Two-Helix Minibinder Variants Against a Glutaredoxin Domain

The target was a glutaredoxin domain-containing protein from Pentapetalae, a member of a family of small redox proteins.

Target sequence: MQTPTPTKVHELVAENTVIVFGQRGCCMCYVMKLLLLGLGVNPAIFGLDDGDVEDVSNELLKISGESSVELPVVFVGGKLFGGLERLMAMHITGELVPILKEAKALWL

Starting binder sequence: SEEEKERQRRERLRSLFRRFEAILEEFREVAKKYKAFASGESGKVSAKEYRELKRNYKSFVKLQRLFRKFRRRFLN

Backbone model:
């Protein structure tokens, strides 16, 4: 018996210090992964099929408390961090590494 | 100093773009497949494959716009 989608999403966010949710084959998701890998963080990746997008997005909204979510997104330390644009901006300003260290995703 | 922080921002941005050039080239093939299907030149694709191609093409366009936005803001 499969666990319900809401339970699985909660578990994935709780069990993974850094996790990316994105649709399979999305180049923006791949860029997020490579950015994090270049910093020394190996994120968990949860790839969605088209049939799962609505249910998973609704659960991500509940967890984050946001009014809307656009995939792909990354969660850090159990909290919604954002999408690729924010990830790139925070990296470029030098603010991303401290956030990753605070969440214990990076030890340097 | 504020000058050193700006230099570091520019260097991180330049490093990011050099790394991503090959990524953009890889995903250009997805865009070519979608355009070929949309023009009627492609052979057979399933309804699922078509939806995936279209979605991935949209993501590629968004990524290109994002890189152009960051290039203009931080490298000019």
């Amino acid at each position: 018996m499969q666990t319900p989608t809401p339970t699985k999403v909660h578990e994935l966010v709780a069990e993974n210090t850094v996790i990316v949710f994105g649709q399979r084959g999305c180049c923006m998701c791949y860029v997020m992964k490579l950015l994090l890998l270049g910093l020394g963080v190996n994120p968990a990746i949860f790839g969605l099929d088209d049939g799962d997008v609505e249910d998973v997005s609704n659960e991500l909204l509940k967890i984050s408390g946001e009014s809307s979510v656009e995939l792909p997104v990354v969660f850090v330390g159990g909290k919604l961090f954002g999408g690729l644009e924010r990830l790139m901006a925070m990296h470029i300003t030098g603010e991303l590494v401290p956030i990753l260290k605070e969440a214990k995703a990076l030890w340097l | 100093s504020e000058e050193e922080k700006e230099r570091q921002r520019r260097e991180r941005l330049r490093s990011l773009f050099r790394r991503f050039e090959a990524i953009l080239e890889e995903f250009r093939e997805v865009a070519k497949k979608y355009k070929a299907f949309a023009s009627g030149e492609s052979g057979k694709v399933s309804a699922k494959e078509y939806r995936e191609l279209k979605r991935n093409y949209k993501s590629f366009v968004k990524l290109q716009r994002l890189f152009r936005k960051f290039r203009r803001r931080f490298l000019n």

The binder, a 76-residue minibinder, faced the target with two helices. The structures and binding outcomes below are all computed estimates, which experiments would have to confirm.

The site on the target was largely greasy. C27, M28, Y30, V31, L34 and L35 lined one part of it, and L84, M88, A89 and I92 another. Acidic residues (D50, E70 and E85) lay around this surface, and backbone groups at R24, H91 and I92 were open to hydrogen bonding. In the starting model, binder helix 1 placed L13, L16, F20, I23 and F27 along the greasy surface, while the side chain of R12 hydrogen-bonded to the backbone of H91 and I92. Helix 2 added L63, L66, F67 and F70, with R51, R55, K62 and K69 paired to the acids. In each trial below, substitutions were made in the parent sequence, meaning the best design up to that point.

1. Binding with E26S/L66F was predicted to worsen greatly, and the parent sequence was kept. On helix 2, L66 had packed against L84, E85 and M88 of the target; F66 kept E85 and M88 but lost L84. E26, on helix 1, had only grazed Y30, and S26 made no lasting contact. The larger, rigid ring may have fitted poorly where leucine had sat, although the two substitutions were not separated.

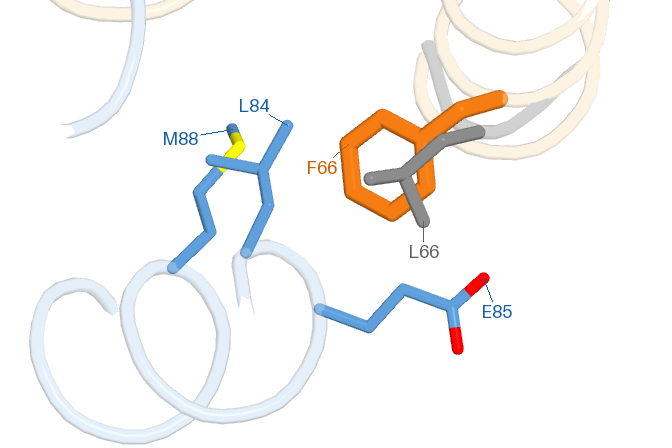
Close-up of L66F, with the old side chain in gray, the new one in orange and target residues L84, E85 and M88 in blue. Dashes in these pictures mark polar contacts in a single prediction; the discussion ignores those that don't recur across predictions.

2. The E26S/L66P variant was expected to bind the target much worse, so the parent sequence again stood. L66 had touched L84, E85 and M88, but neither new side chain could be placed reliably, and their contacts cannot be compared. Proline commonly disrupts a helix, which may account for the result at this mid-helix position.

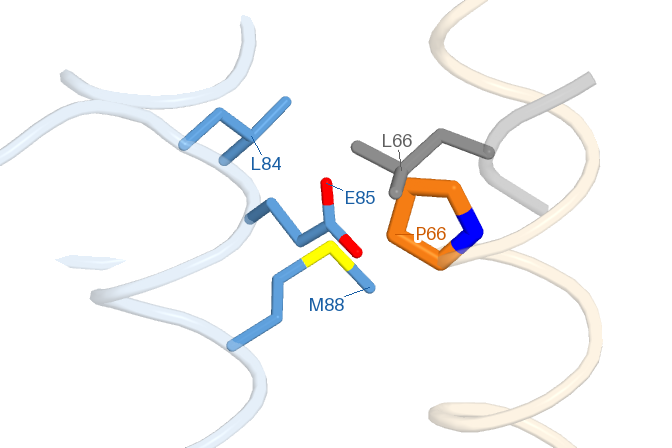
Close-up of L66P beside target residues L84, E85 and M88.

3. The substitutions R9E/F17L were next, and the computed outcome was positive for binding; this variant became the parent sequence. Both residues lie on helix 1. E9 packed against I92 and T93 of the target just as R9 had, and position 17 had no steady contact before or after. F20 gained L34 and L35, whereas I23 lost V31, N56 lost G25 and L66 lost M88. These mixed changes do not explain the gain, nor do they show which substitution produced it.

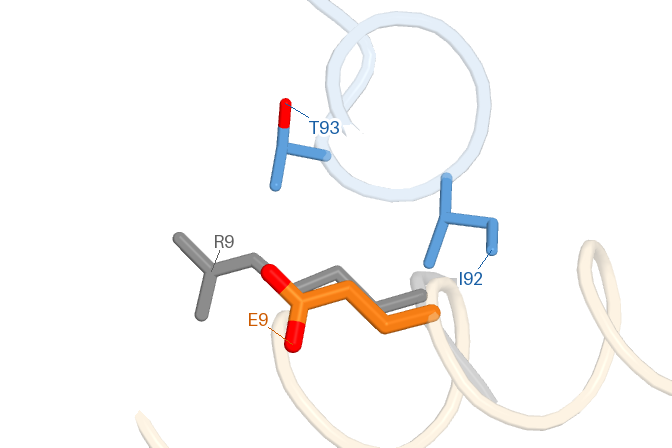
Close-up of R9E beside target residues I92 and T93.

4. Two changes were made to helix 1 of the binder, R12E/F27K, and the predicted outcome was a decline. The parent sequence was retained. R12 had packed on I92 and hydrogen-bonded to its backbone; E12 kept the packing but not the hydrogen bond. K27 still reached C27, as F27 had, but put a charge in place of an aromatic ring. The lost hydrogen bond is a plausible cause, though the charge at position 27 may have contributed.

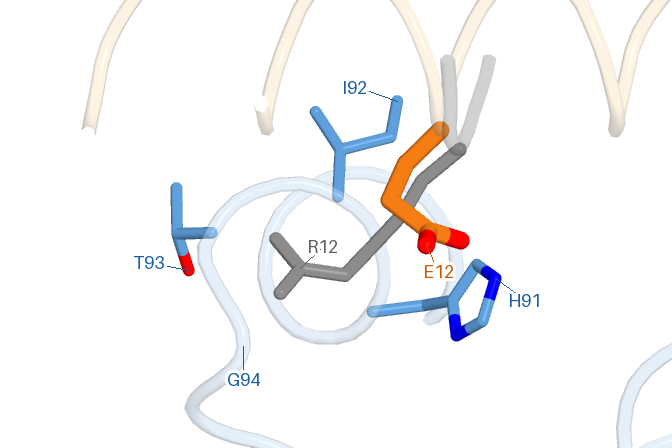
Close-up of R12E beside target residues H91, I92, T93 and G94.

5. With F27M/L66W, binding was expected to decrease greatly relative to the parent sequence, which was kept. M27 held C27 of the target and added Y30. On helix 2, L66 had packed on L84 and E85, while W66 packed on E85 and M88. Elsewhere, L13 lost I92 and F20 lost L34 and L35. Tryptophan is much bulkier than leucine and may have disturbed the neighboring packing, but M27 was changed at the same time.

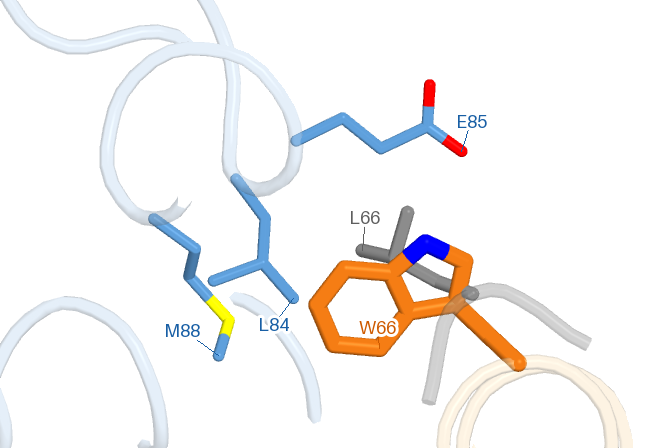
Close-up of L66W beside target residues L84, E85 and M88.

6. Binding with F27L/L63I was predicted to worsen greatly, and the variant was not adopted. F27 on helix 1 had packed on C27 of the target, but L27 packed on V31 instead. L63 on helix 2 had covered C27, M28 and V31, and I63 kept only the last two. E9 and R12 also lost their packing at the far end of helix 1. Reduced cover over C27 is a likely factor, and both substitutions shared in it.

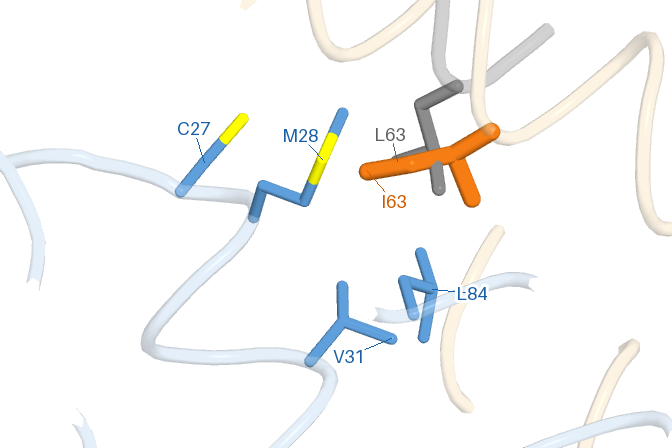
Close-up of L63I beside target residues C27, M28, V31 and L84.

7. The S59A/L66F variant was expected to bind much worse, leaving the parent sequence in place. Both substitutions were on helix 2. F66 packed on L84 and E85 exactly as L66 had, and A59 grazed C26, C27 and M28 much as S59 had. The contacts therefore do not explain the size of the decline. An inference consistent with the earlier F66 variant is that a phenylalanine ring is strained in this space even when it touches the same residues.

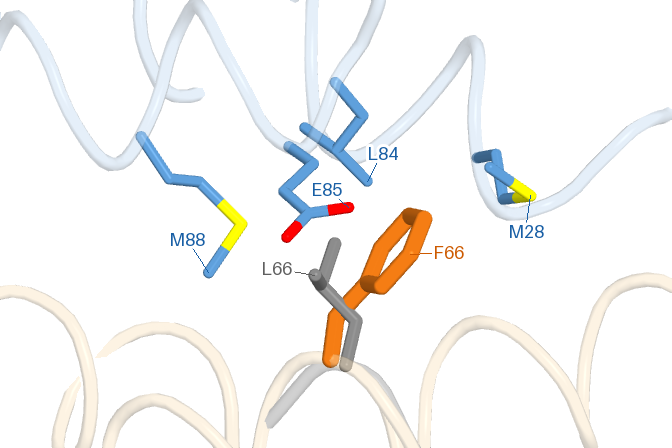
Close-up of L66F beside target residues M28, L84, E85 and M88.

8. For L63I/F74A, the computed outcome was negative for binding, and the parent sequence was unchanged. I63 held C27 and M28 of the target but lost V31. F74, near the end of helix 2, had packed on I92, and A74 reached nothing steadily. R55 also lost its hydrogen bond to the backbone of R24. The loss of greasy contact at both positions fits the decline, without dividing it between them.

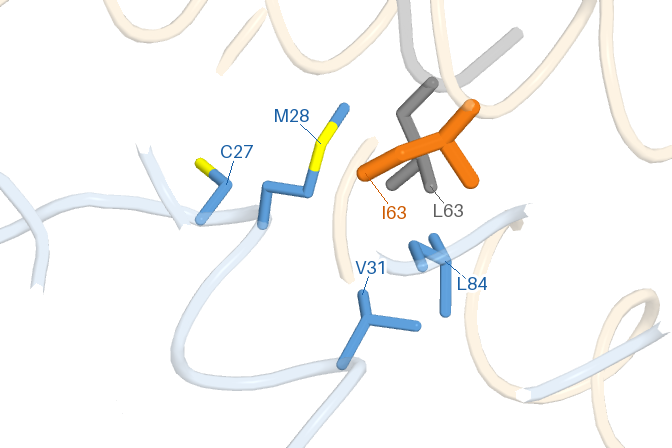
Close-up of L63I beside target residues C27, M28, V31 and L84.

9. Two neighboring positions on helix 1 were changed, R19I/F20V, and the predicted outcome was an improvement. The variant became the new parent sequence. R19 had only brushed L34, L35 and G38 of the target, while I19 packed on L34. F20 had packed on V31, L34 and L35, and V20 merely skimmed V31 and M88. I23 gained C27 and V31, and N56 regained G25. The uncharged isoleucine probably suits L34 better than arginine did, but the effect of the smaller V20 was not isolated.

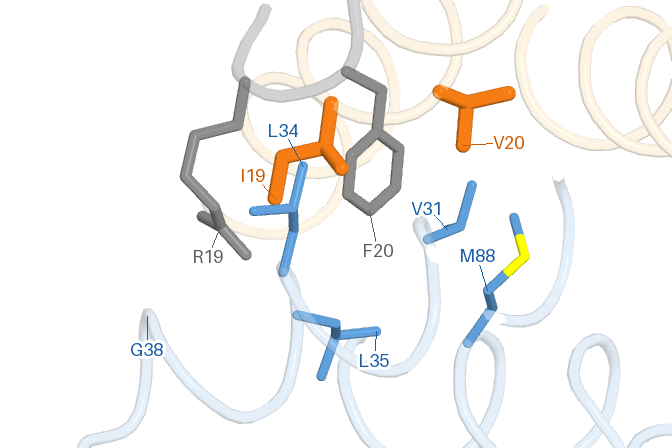
Close-up of F20V and R19I beside target residues V31, L34, L35, G38 and M88.

10. With K33Y/S59A, binding was expected to stay level with the parent sequence, which was retained. Position 33 had no steady contact with either side chain. A59 packed on M28, where S59 had only skimmed C26, C27 and M28. R55 lost its hydrogen bond to the backbone of R24, with no predicted net cost. The small, uncharged alanine seems to be tolerated beside M28.

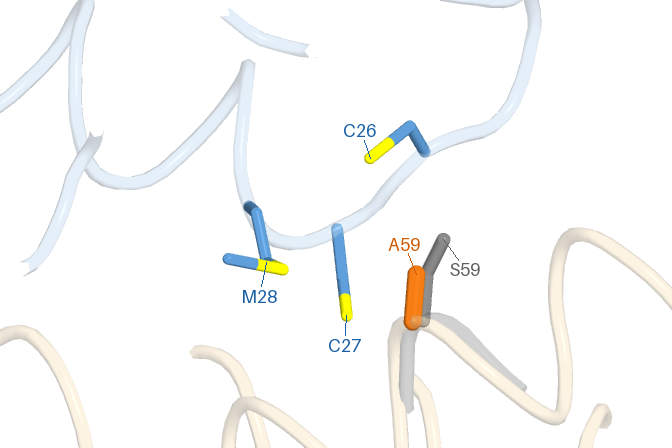
Close-up of S59A beside target residues C26, C27 and M28.

11. Binding with N56R/S59A was predicted to hold, and the parent sequence was kept. Both positions are on helix 2. R56 packed on G25 of the target as N56 had, and A59 again lay lightly against C26, C27 and M28. Since glycine has no side chain to pair with, the contact at position 56 may depend little on the chemistry of the binder residue.

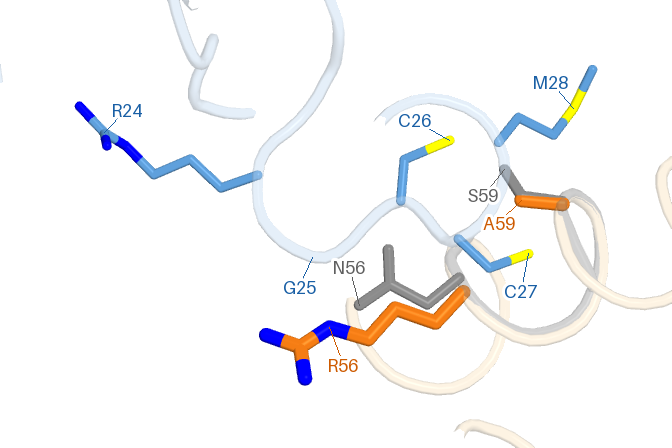
Close-up of N56R and S59A beside target residues R24, G25, C26, C27 and M28.

12. The N56Q/K62H variant was expected to bind about equally well, and it did not displace the parent sequence. Q56 kept the packing on G25. K62 had packed on M28 and formed a salt bridge with E70 of the target; H62 kept the first contact and lost the second. That salt bridge may therefore add little, unless Q56 offset its loss.

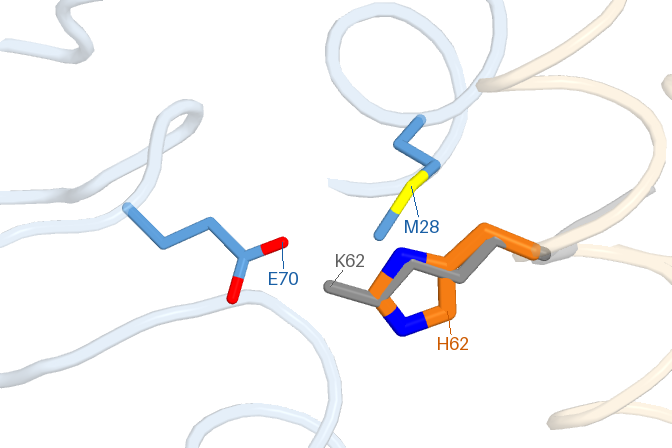
Close-up of K62H beside target residues M28 and E70.

13. Substitutions R51V/L63Q on helix 2 gave a computed outcome strongly negative for binding, and the parent sequence stood. Q63 touched C27, M28 and V31, the same target residues as L63, and V51 grazed D50 as R51 had. I23 lost C27, although R55 and S59 gained contacts. A polar amide is a poor match for a greasy surface, which may explain much of the decline. The loss of positive charge near D50 could also have counted.

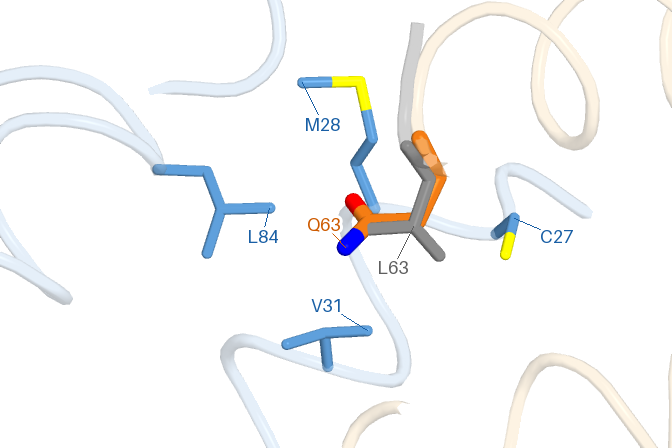
Close-up of L63Q beside target residues C27, M28, V31 and L84.

14. One change was made on each helix, R12Y/S59V, and the predicted outcome was a large decline. The parent sequence was kept. The R12 side chain had hydrogen-bonded to the backbone of H91 and I92. Y12 packed on both residues and on G94, but its only hydrogen bond, to H91, came from its own backbone. V59 packed on C27 and M28, and N56 lost G25. Losing the arginine's hydrogen bonds is the likelier cause, although V59 cannot be excluded.

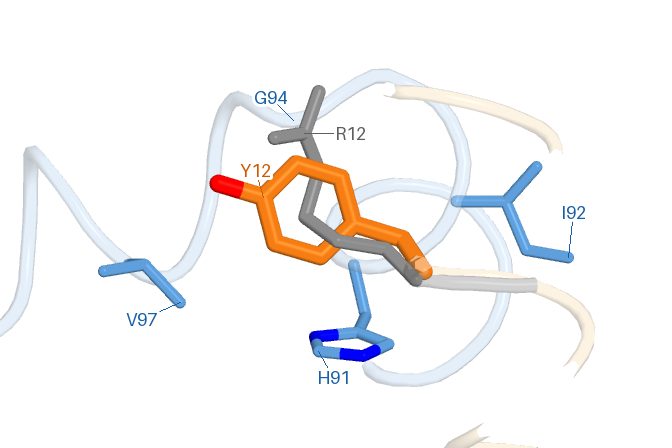
Close-up of R12Y beside target residues H91, I92, G94 and V97, with the old binder laid onto the new pose.

15. With F27I/R51I, binding was expected to decrease relative to the parent sequence, which remained in use. F27 had packed on C27 and Y30 of the target, and I27 kept only C27. I51 lay as lightly against D50 as R51 had, but without its charge. I23 also lost C27, and N56 lost G25. The missing aromatic contact with Y30 offers a reasonable explanation, though not a separate test of position 27.

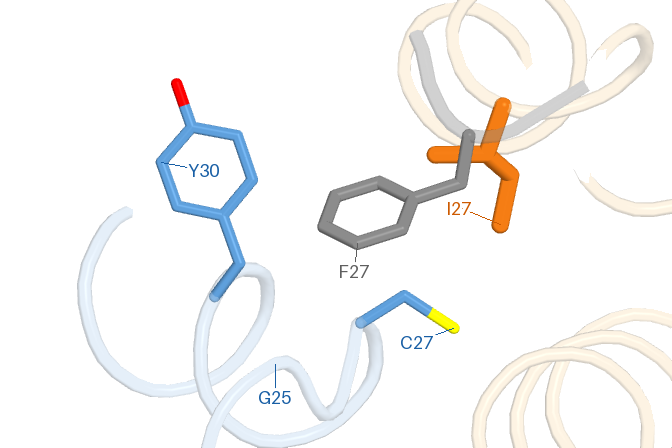
Close-up of F27I beside target residues G25, C27 and Y30.

16. Binding with E9R/S59A was predicted to hold, and the parent sequence was left as it was. R9 packed on I92 of the target but lost T93, while A59 still rested lightly against C26, C27 and M28. Either charge thus appears acceptable at position 9. This leaves it uncertain how much R9E had contributed to the earlier gain with F17L.

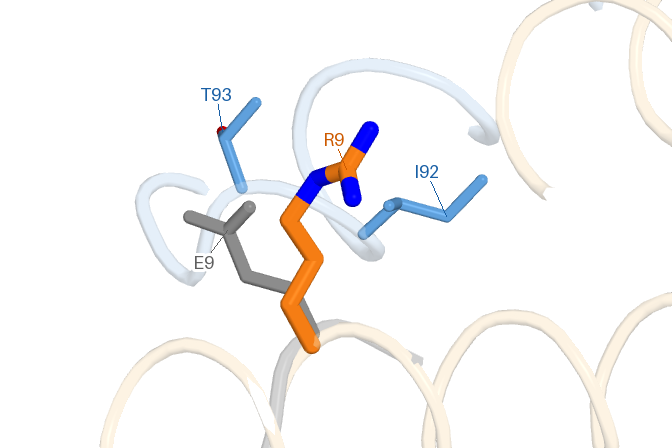
Close-up of E9R beside target residues I92 and T93.

17. The I23E/L63A variant was expected to bind the target much worse, and the parent sequence was retained. I23 had packed on C27, Y30, V31 and L34, but E23 reached only L34. L63 had covered C27, M28 and V31, and A63 kept only C27. S59 gained hydrogen bonds to the backbone of C27 and M28, evidently without making up the loss. A charge on one helix and a shortened side chain on the other both removed greasy cover, so their effects cannot be divided.

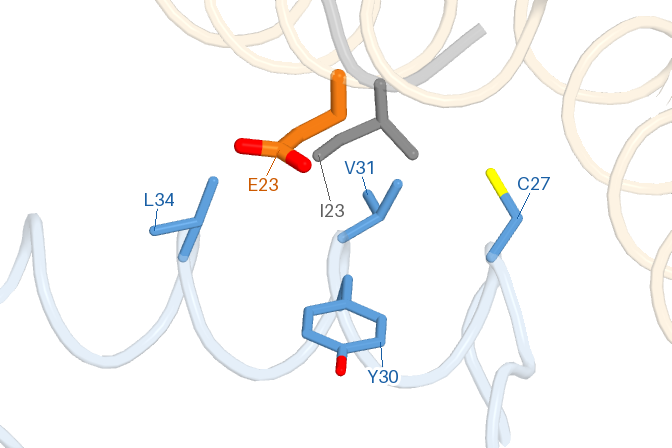
Close-up of I23E beside target residues C27, Y30, V31 and L34.

The best design overall was the R19I/F20V variant of trial 9, which also carried R9E and F17L. It was predicted to bind far better than the starting sequence.

Final binder sequence: SEEEKERQERERLRSLLRIVEAILEEFREVAKKYKAFASGESGKVSAKEYRELKRNYKSFVKLQRLFRKFRRRFLN

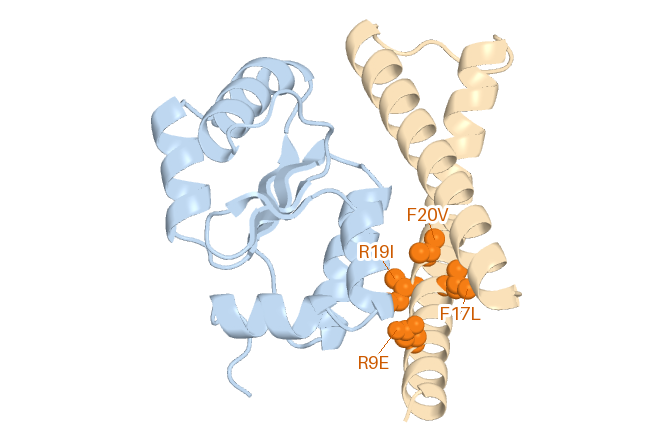
The whole final complex, with the target in pale blue, the binder in pale orange and the side chains that differ from the start as orange spheres.

The predictions favor a binder that covers the greasy surface of this target closely with side chains of the right size. Position 66 gave the most consistent result: leucine was preferred, and phenylalanine, tryptophan and proline all accompanied large declines. Leucine was also favored at position 63, over C27, M28 and V31, and isoleucine at position 23. Position 27 appeared to want phenylalanine, against C27 and Y30. Each of these last three was always changed together with another residue, so the support is less direct. The same doubt applies to F74 near I92, and to the pairing of I19 with V20 near L34.

At position 12, the predictions favor arginine, whose side chain can hydrogen-bond to the backbone of H91 and I92. R55, K69 and F70 also made contacts in the final model, but they were never varied. Positions 9, 33, 56, 59 and 62 tolerated several of the changes tried, and offer room for adjustment, although valine at 59 appeared only in a variant that declined. What the predictions advise against is placing charged or polar groups over the greasy center, trimming the side chains that cover C27 and its neighbors, and forcing a larger ring into the place of L66.